# Editing a nanobody against an Aliikangiella response regulator

## The starting design

The starting design is a nanobody modelled against a response regulator from Aliikangiella, possibly a single domain of that protein.

Target: MHLLVADDNEINLRVACAYLKALGIPAESIHTASNGREATELCDQQDFDLIFMDIQMPEVDGIEATRQILKNKEIKPAIVALTANTSEEAEREYRKAGMQMVLHKPVNKSAFMSALKLAQTT

Starting nanobody: DVQLQESGGGLVQAGGSLRLSCAASGSTLSLYAVGWWRQAPGKEREFVARILNGGYIKLADSVKGRFTISIDSAENTLALQMNRLKPEDTAVYYCFAINFNEYWGQGTQVTVSS

Here is the predicted structure of the unmutated complex.
């Protein structure tokens, strides 16, 4: 099982990785990207079971990255939005792009645990 | 909110088959990521299979080739067809539906005797 966390804020990446490790995910199963372009490039190199995708990222944002990944991959990851935006309109947009869940920042350990239920953690 | 009710569990001999069903009410299953987890006595829950919103299927390695997961949109039910059952498949099977919140059924017991 391989996970990807994409967020342009280094602190958010560190916090997400810490929660995932606390939930029993091995460090070697957790990959990170600092923008949407890196996220799509990593997806070109390997398959991920679950992706935590920040929406607001430079170069390629999370919505565009999601569309590219789902268009290009035969084996589809579960993609989960990370956002501070709580509007219903934004949530409909994220689902339309193919995201399975929306996690609202600041994201806590229980939110990561819920998303992990979409993937085989071993 | 969606409400989930499993059925179809029971006692079966090794090599046999069972079909689990999860009836949903209050909302349409196609709006959710849906699937099955199981819990054997004395063990933690483990992933069995899921279908993402959009139709993408993933099965656990231990059940791949033996189990099939599907949605009947007309009946608003999720099914798990379990073939070539093994004693290791003995567990309580839980149906789930996930979007913003997670919803779970109460579980159905599957017992596979040798």
């Amino acid at each position: 099982m391989h996970l990807l966390v994409a967020d342009d804020n280094e602190i958010n990446l560190r916090v997400a990785c810490a929660y995932l490790k606390a939930l029993g995910i091995p460090a070697e199963s957790i990959h990170t990207a600092s923008n949407g372009r890196e996220a799509t490039e990593l997806c070109d190199q390997q398959d991920f079971d679950l992706i935590f995708m920040d929406i607001q990222m430079p170069e390629v944002d999370g919505i565009e990255a999601t569309r590219q990944i789902l268009k290009n991959k035969e084996i589809k990851p579960a993609i989960v939005a990370l956002t501070a935006n709580t509007s219903e309109e934004a949530e409909r947009e994220y689902r339309k792009a193919g995201m399975q869940m929306v996690l609202h920042k600041p994201v806590n350990k229980s939110a990561f645990m819920s998303a992990l239920k979409l993937a085989q953690t071993t | 909110d969606v409400q989930l009710q499993e059925s179809g569990g029971g006692l079966v001999q090794a090599g046999g088959s069972l079909r689990l069903s999860c009836a949903a009410s209050g909302s349409t299953l196609s709006l959710y990521a849906v699937g099955w987890w199981r819990q054997a006595p004395g063990k933690e829950r483990e992933f069995v299979a899921r279908i993402l919103n959009g139709g993408y299927i993933k099965l656990a390695d231990s059940v791949k080739g033996r189990f099939t997961i599907s949605i009947d949109s007309a009946e608003n039910t999720l099914a798990l067809q379990m073939n070539r059952l093994k004693p290791e498949d003995t567990a309580v099977y839980y149906c789930f539906a996930i979007n913003f919140n997670e919803y779970w059924g109460q579980g159905t017991q599957v017992t596979v005797s040798s």

Numbering runs sequentially along each chain and follows no antibody scheme. Every structure and effect described here comes from computational prediction, and none is measured.

The nanobody's framework residues Trp37, Phe47 and Trp104 lie against the target's Lys117, Ala119 and Gln120. CDR2 reaches target Lys76, Ala78 and Gln100, while CDR3 stretches from target Glu91 to the helix bearing Ser114 and Leu118. Each mutant is built from and compared with the parent, the best design so far.

## CDR1 and the CDR2 face

T28S changes a CDR1 threonine with no steady target contact. Against the parent, it is predicted to leave binding about unchanged. Ser28 also stays clear of the target, which probably explains why the missing methyl matters little. The parent stays.

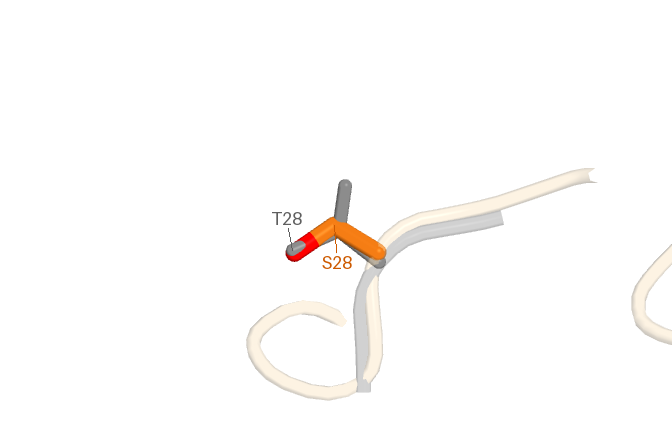
T28S, with no target residue near enough to draw; in close-ups, old side chains are gray, new ones orange and target residues blue. In every panel, a dashed line is a polar contact in that particular model; the text counts only contacts that most of the models share.

N53L+F96W replaces Asn53, whose backbone hydrogen-bonds to target Gln100, and Phe96, which grazes target Lys117 and Leu118. Per the model, the pair probably lowers affinity sharply and is dropped. Both new side chains pack against those partners, while the nanobody's Trp37 and Arg50 lose hydrogen bonds to the target backbone. These changes do not clearly explain so large a fall.

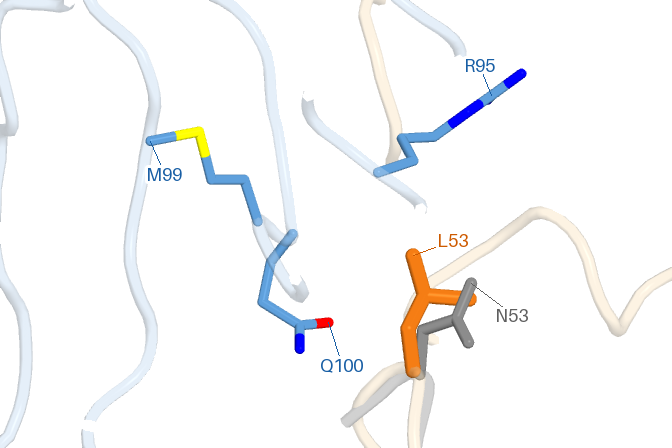
N53L beside target Arg95, Met99 and Gln100.

R50G+L52F alters Arg50, which hydrogen-bonds to the backbone of target Leu118, and Leu52, which rests on target Ala78 and Gln100. Should it be adopted, the target is expected to be held far more weakly, so the parent stays. No reliable pose emerges. Glycine cannot replace arginine's reach, a plausible cost, though the edits are not separated.

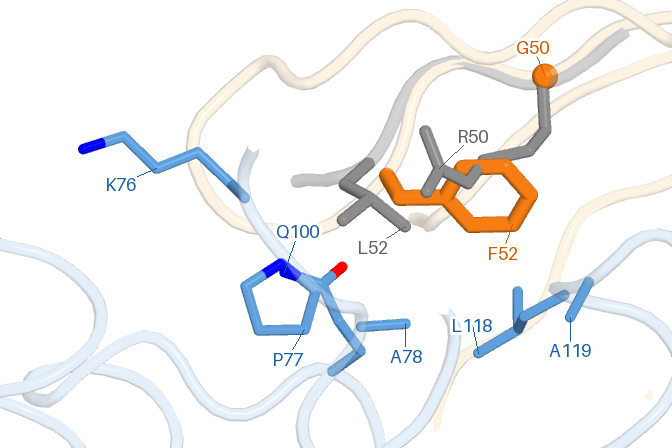
R50G+L52F overlaid on the parent's pose, near target Ala78, Gln100 and Leu118.

## CDR3 against Met101 and the target helix

N53L+K58H+I98V changes Asn53 at target Gln100, Lys58 in its salt bridge with target Asp49, and Ile98, packed on target Met101 and Leu118. With these edits, the modelled grip is far looser than the parent's, and they are discarded. The pose is uncertain, but the shorter valine may underfill a hydrophobic site.

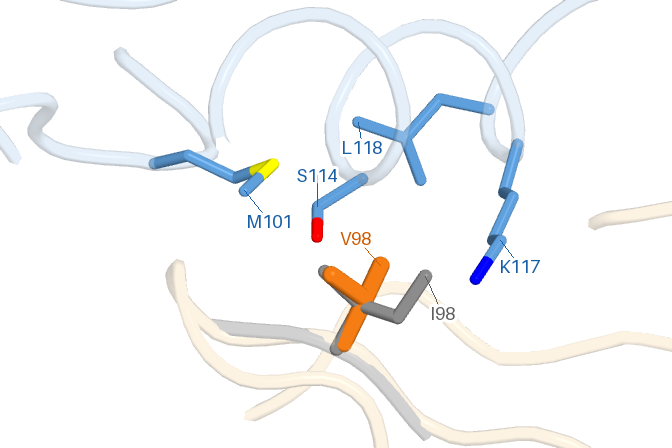
I98V overlaid on the parent's pose, near target Met101 and Leu118.

N53S+I98K+E102L revisits Asn53 and Ile98 and replaces Glu102, which hydrogen-bonds to target Ser114 and forms a salt bridge with target Lys117. The mutant is predicted to be a much poorer binder, has no dependable pose and is dropped. Adding a positive charge near that lysine while removing its acidic partner is a likely problem.

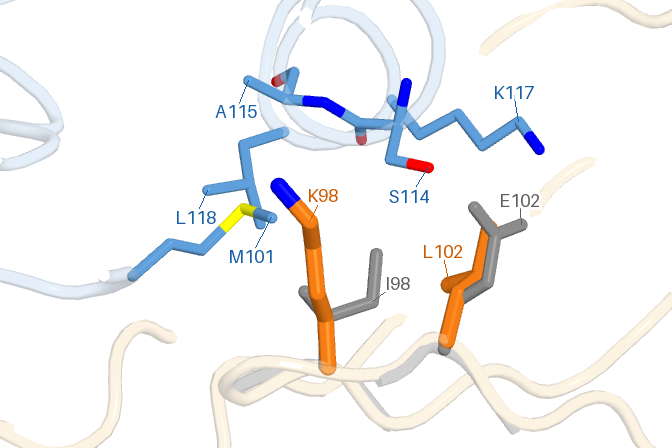
I98K+E102L overlaid on the parent's pose, near target Met101, Ser114 and Lys117.

Y56G+I98L removes the ring resting on target Lys76 and reshapes the side chain against target Met101 and Leu118. The model suggests a steep loss of affinity, so neither edit is kept. Without a trustworthy pose, lost tyrosine packing cannot be distinguished from a poor fit of leucine's different branching.

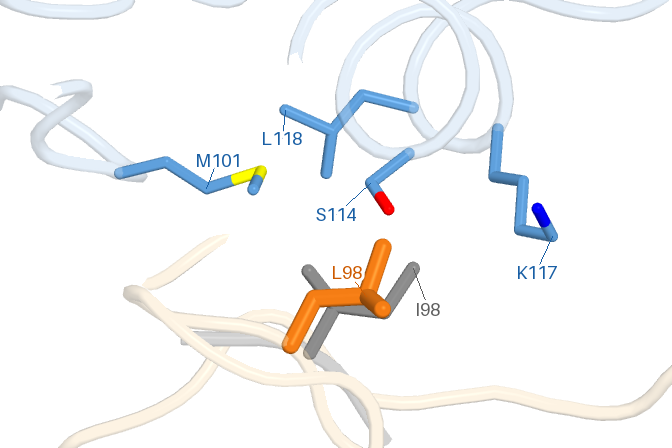
I98L beside target Met101, Ser114, Lys117 and Leu118.

A33N+I98D changes Ala33, which brushes target Gln100 and Leu118, along with Ile98. If adopted, it would hold the target much more weakly in the prediction, and the parent stands. No pose is convincing. Burying aspartate against target methionine and leucine would probably cost hydration with little in return.

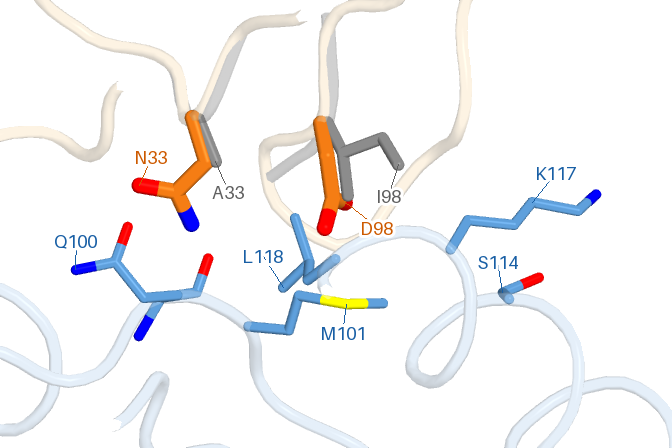
A33N+I98D overlaid on the parent's pose, near target Gln100, Met101 and Leu118.

N53D+I98L puts an acid at the backbone contact with target Gln100 and again swaps isoleucine for its isomer. Once it is made, the computed grip is far looser, with no settled pose, and it is rejected. Ile98 is the common thread in these recent mutants, suggesting that its shape matters, although it is never edited alone.

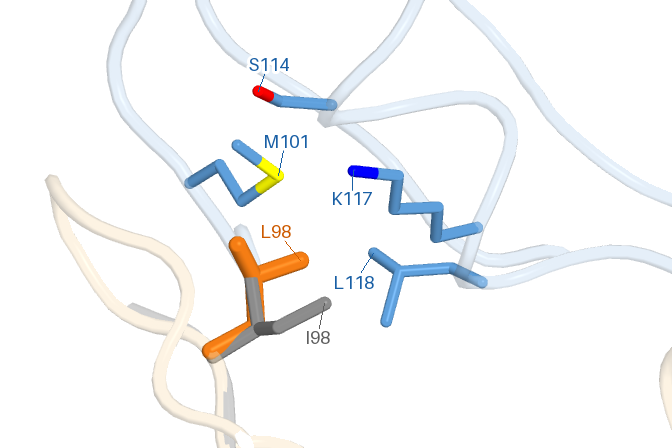
I98L overlaid on the parent's pose, near target Met101 and Leu118.

## CDR3 facing Glu91 and Arg95

F96W+N99R replaces two lightly engaged residues: Phe96, near target Lys117 and Leu118, and Asn99, near target Gln100, Met101 and Val102. The pair is predicted to make a better binder, and this mutant becomes the parent. The pose shifts, and the nanobody's Lys58 trades target Asp49 for Thr121. Trp96 packs on target Lys117 and Leu118. Arg99 forms a salt bridge with target Glu91 and a backbone-to-backbone hydrogen bond with Val102, despite the like charge of nearby target Arg95. Charge pairing and fuller packing may both contribute.

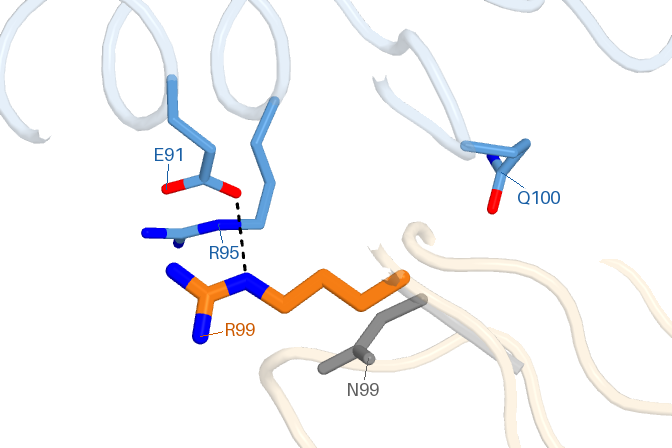
N99R beside target Glu91, Arg95 and Gln100.

F100T replaces a ring now packed on target Glu91, Val102 and His104. Per the model, it probably lowers affinity greatly and is not kept. Thr100 hydrogen-bonds to target Glu91, but in this parent that apparently fails to repay the lost packing.

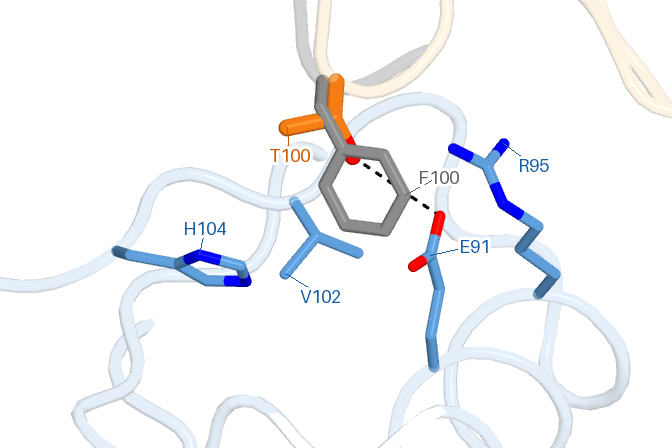
F100T beside target Glu91, Arg95, Val102 and His104.

N53S+F100V shrinks the same ring and Asn53, which now leans on target Arg95 as well as bonding to Gln100. Should it be adopted, a far weaker hold is expected, so the parent stays. Ser53 keeps only the backbone bond, and Val100 hardly reaches the target. Thinner packing at both sites may be responsible.

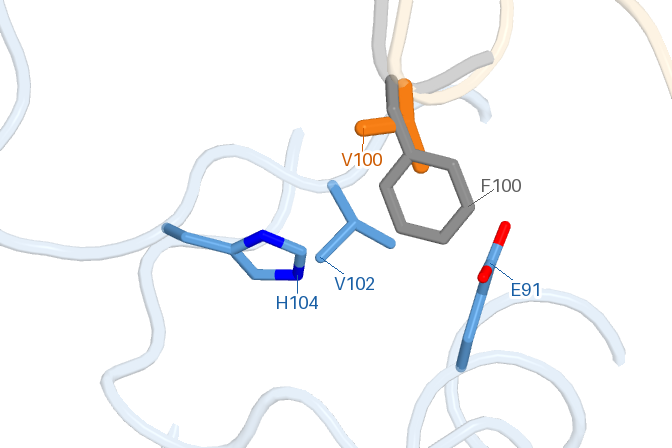
F100V beside target Glu91, Val102 and His104.

## The loops around Arg95 and Gln100

L31T changes a CDR1 leucine resting on target Arg95. With it, the nanobody is predicted to grip about as tightly as the parent, which is retained. Thr31 touches the same arginine, so a smaller side chain seems sufficient.

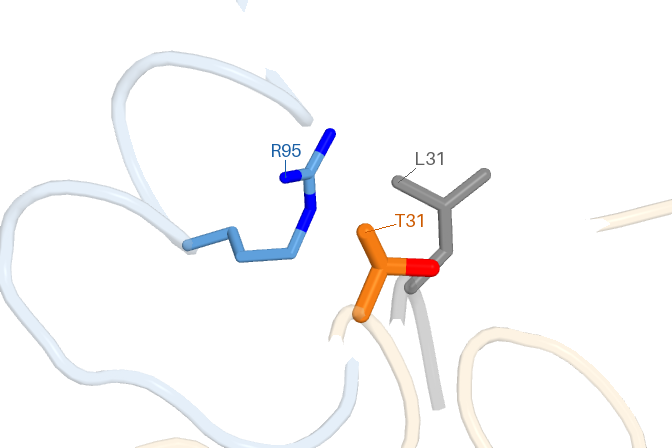
L31T beside target Arg95.

L52G+W96Y edits Leu52, against target Ala78 and Gln100, and Trp96, against target Lys117 and Leu118. The prediction is a far poorer binder with no reliable pose, and it is discarded. Both edits remove nonpolar surface, possibly leaving gaps.

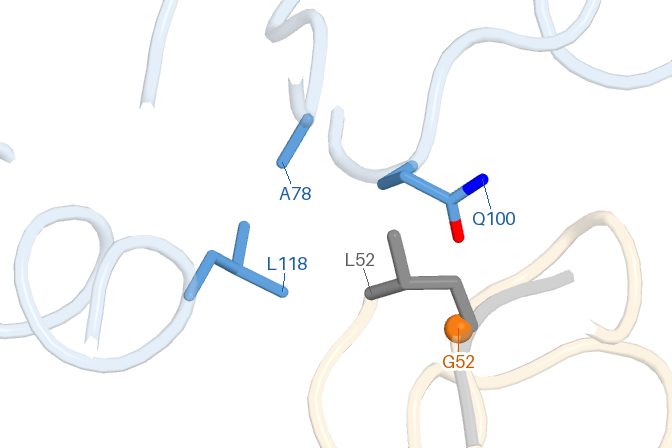
L52G overlaid on the parent's pose, near target Ala78, Gln100 and Leu118.

R50L+Y56W+F100Y changes Arg50, now only skimming target Leu118, Tyr56 on target Lys76, and Phe100 on target Glu91, Val102 and His104. In the model, affinity probably drops steeply, so the parent stays. The pose is too uncertain to reveal which edit is responsible.

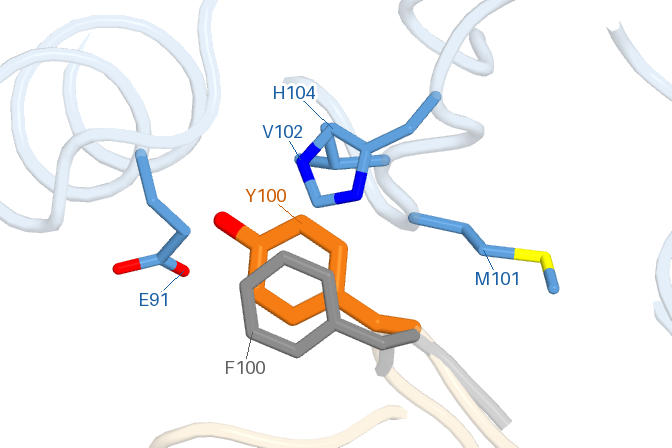
F100Y overlaid on the parent's pose, near target Glu91, Val102 and His104.

L31Q+L52F replaces the leucine on target Arg95 and the one on target Ala78 and Gln100. If adopted, it is expected to hold the target more weakly, and it is set aside. Gln31's backbone hydrogen-bonds to target Arg95, and Phe52 additionally reaches target Leu118. However, the nanobody's Phe47, Asn53 and Lys58 lose packing contacts, so the larger ring may displace its neighbours.

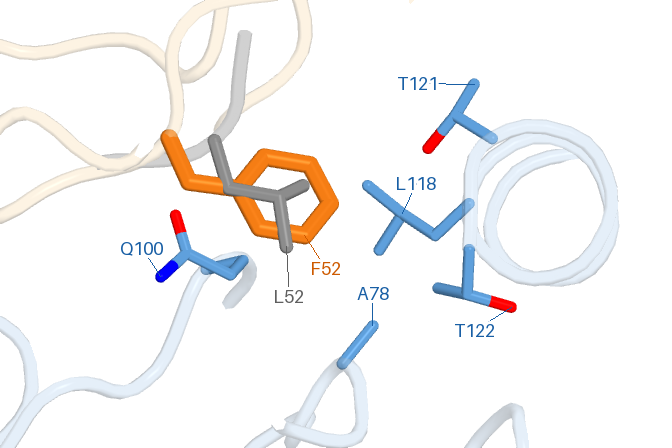
L52F beside target Ala78, Gln100 and Leu118.

L31T+N53L+F100T combines edits at Leu31 on target Arg95, Asn53 on target Arg95 and Gln100, and Phe100 on target Glu91, Val102 and His104. Once it is made, the predicted grip is tighter, and this mutant becomes the parent. Thr31 retains its contact, Leu53 packs on both its partners while keeping the backbone bond, and Thr100 makes only glancing contact. Leucine's added packing may help, but the contacts do not explain why F100T, so costly alone, is acceptable here. An edit's effect can depend on its companions.

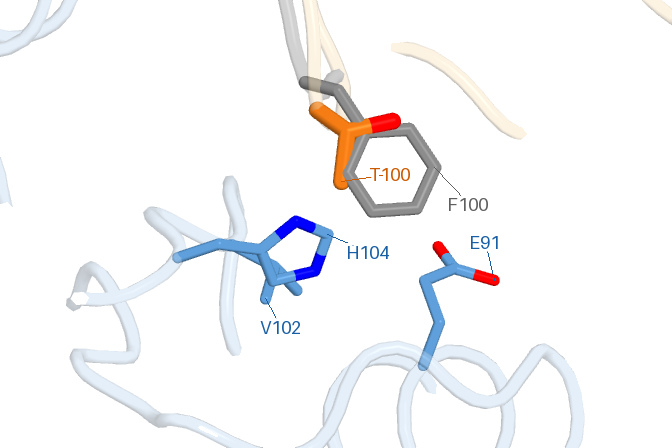
F100T beside target Glu91, Val102 and His104.

## CDR3 and the CDR2 side of the target's tail

L52T+I98Y+R99Y replaces Leu52 on target Gln100, Ile98 on target Met101, Ser114 and Leu118, and Arg99, paired with target Glu91. Against the parent, it is predicted to bind far more poorly and is dropped. Tyr99 packs broadly and hydrogen-bonds to the backbone of target Arg95 and Met99, but the salt bridge disappears. Tyr98 reaches target Leu103 in place of Leu118, and Thr52 barely makes contact. The new contacts apparently cannot offset the lost charge pairing and fit.

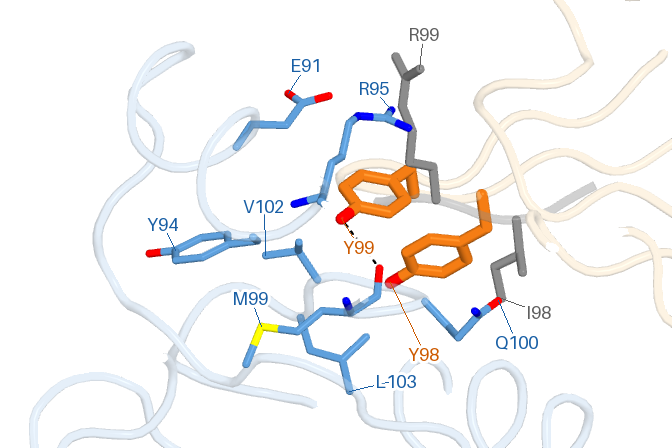
I98Y+R99Y beside target Glu91, Arg95, Met99, Val102 and Leu103.

R50Y+E102Q changes Arg50, again bonded to the backbone of target Leu118, and Glu102, which engages target Ser114 and Lys117. Per the model, affinity probably falls sharply, and the parent stays. No credible pose results. Glutamine preserves glutamate's size but not its charge, so a lost salt bridge is one possible cause, and losing arginine is another.

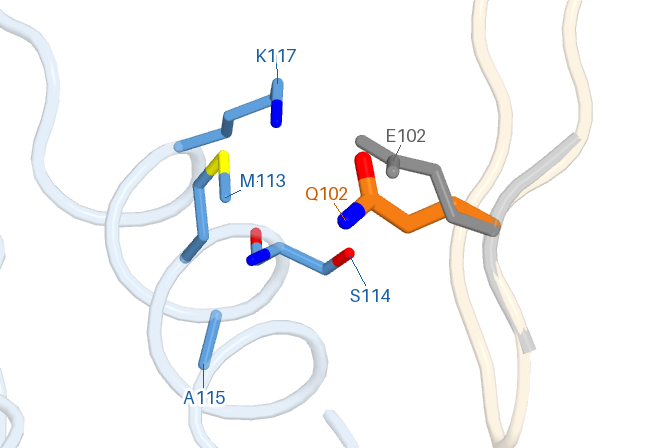
E102Q overlaid on the parent's pose, near target Ser114 and Lys117.

K58S shortens a lysine that leans on target Thr121. Should it be adopted, the target is predicted to be held more tightly, and the edit is kept. Ser58 has no steady contact, but the nanobody's Arg50 gains packing on target Leu118 and Ala119 and a hydrogen bond to the Gln120 backbone. Removing a long, positively charged neighbour may let that arginine settle in.

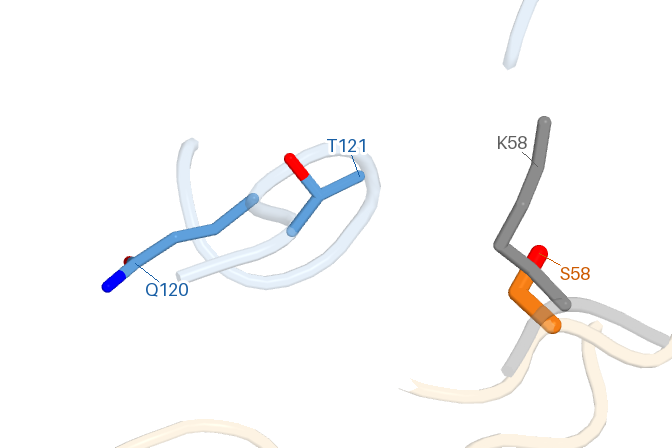
K58S beside target Gln120 and Thr121.

## What the target wants

The best design overall carries L31T+N53L+K58S+F96W+N99R+F100T. It has a confidently modelled interface and is predicted to bind far better than the start.

Final nanobody: DVQLQESGGGLVQAGGSLRLSCAASGSTLSTYAVGWWRQAPGKEREFVARILLGGYISLADSVKGRFTISIDSAENTLALQMNRLKPEDTAVYYCWAIRTNEYWGQGTQVTVSS

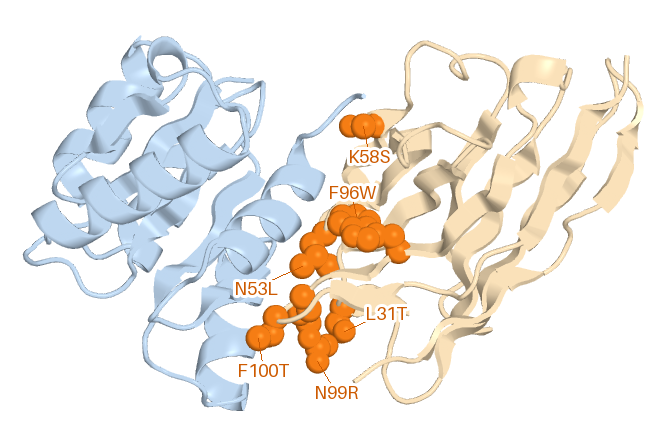
The final complex, with the target pale blue, the nanobody pale orange and side chains that differ from the start as orange spheres.

The predictions favor complementary charges at both ends of the CDR3 contact: nanobody Arg99 for target Glu91, and Glu102 for target Lys117. That lysine also takes aromatic packing from the nanobody's Trp37, Trp96 and Trp104, with Phe47 covering target Gln120 and Thr121. Nanobody Arg50 supplies hydrogen bonds to the target backbone at Lys117, Leu118 and Gln120, apparently helped by a small residue at 58.

Elsewhere, the favored nanobody has medium hydrophobic side chains: Ile98 on target Met101, and Leu52 and Leu53 around target Gln100. Tyr56 covers target Lys76. Serine at 28 and threonine at 31 seem tolerated.

The predictions argue against replacing Arg50, Leu52, Ile98 or Glu102, although those edits are only tested in combinations. They also discourage shrinking position 100 by itself, since threonine succeeds there only alongside Thr31 and Leu53.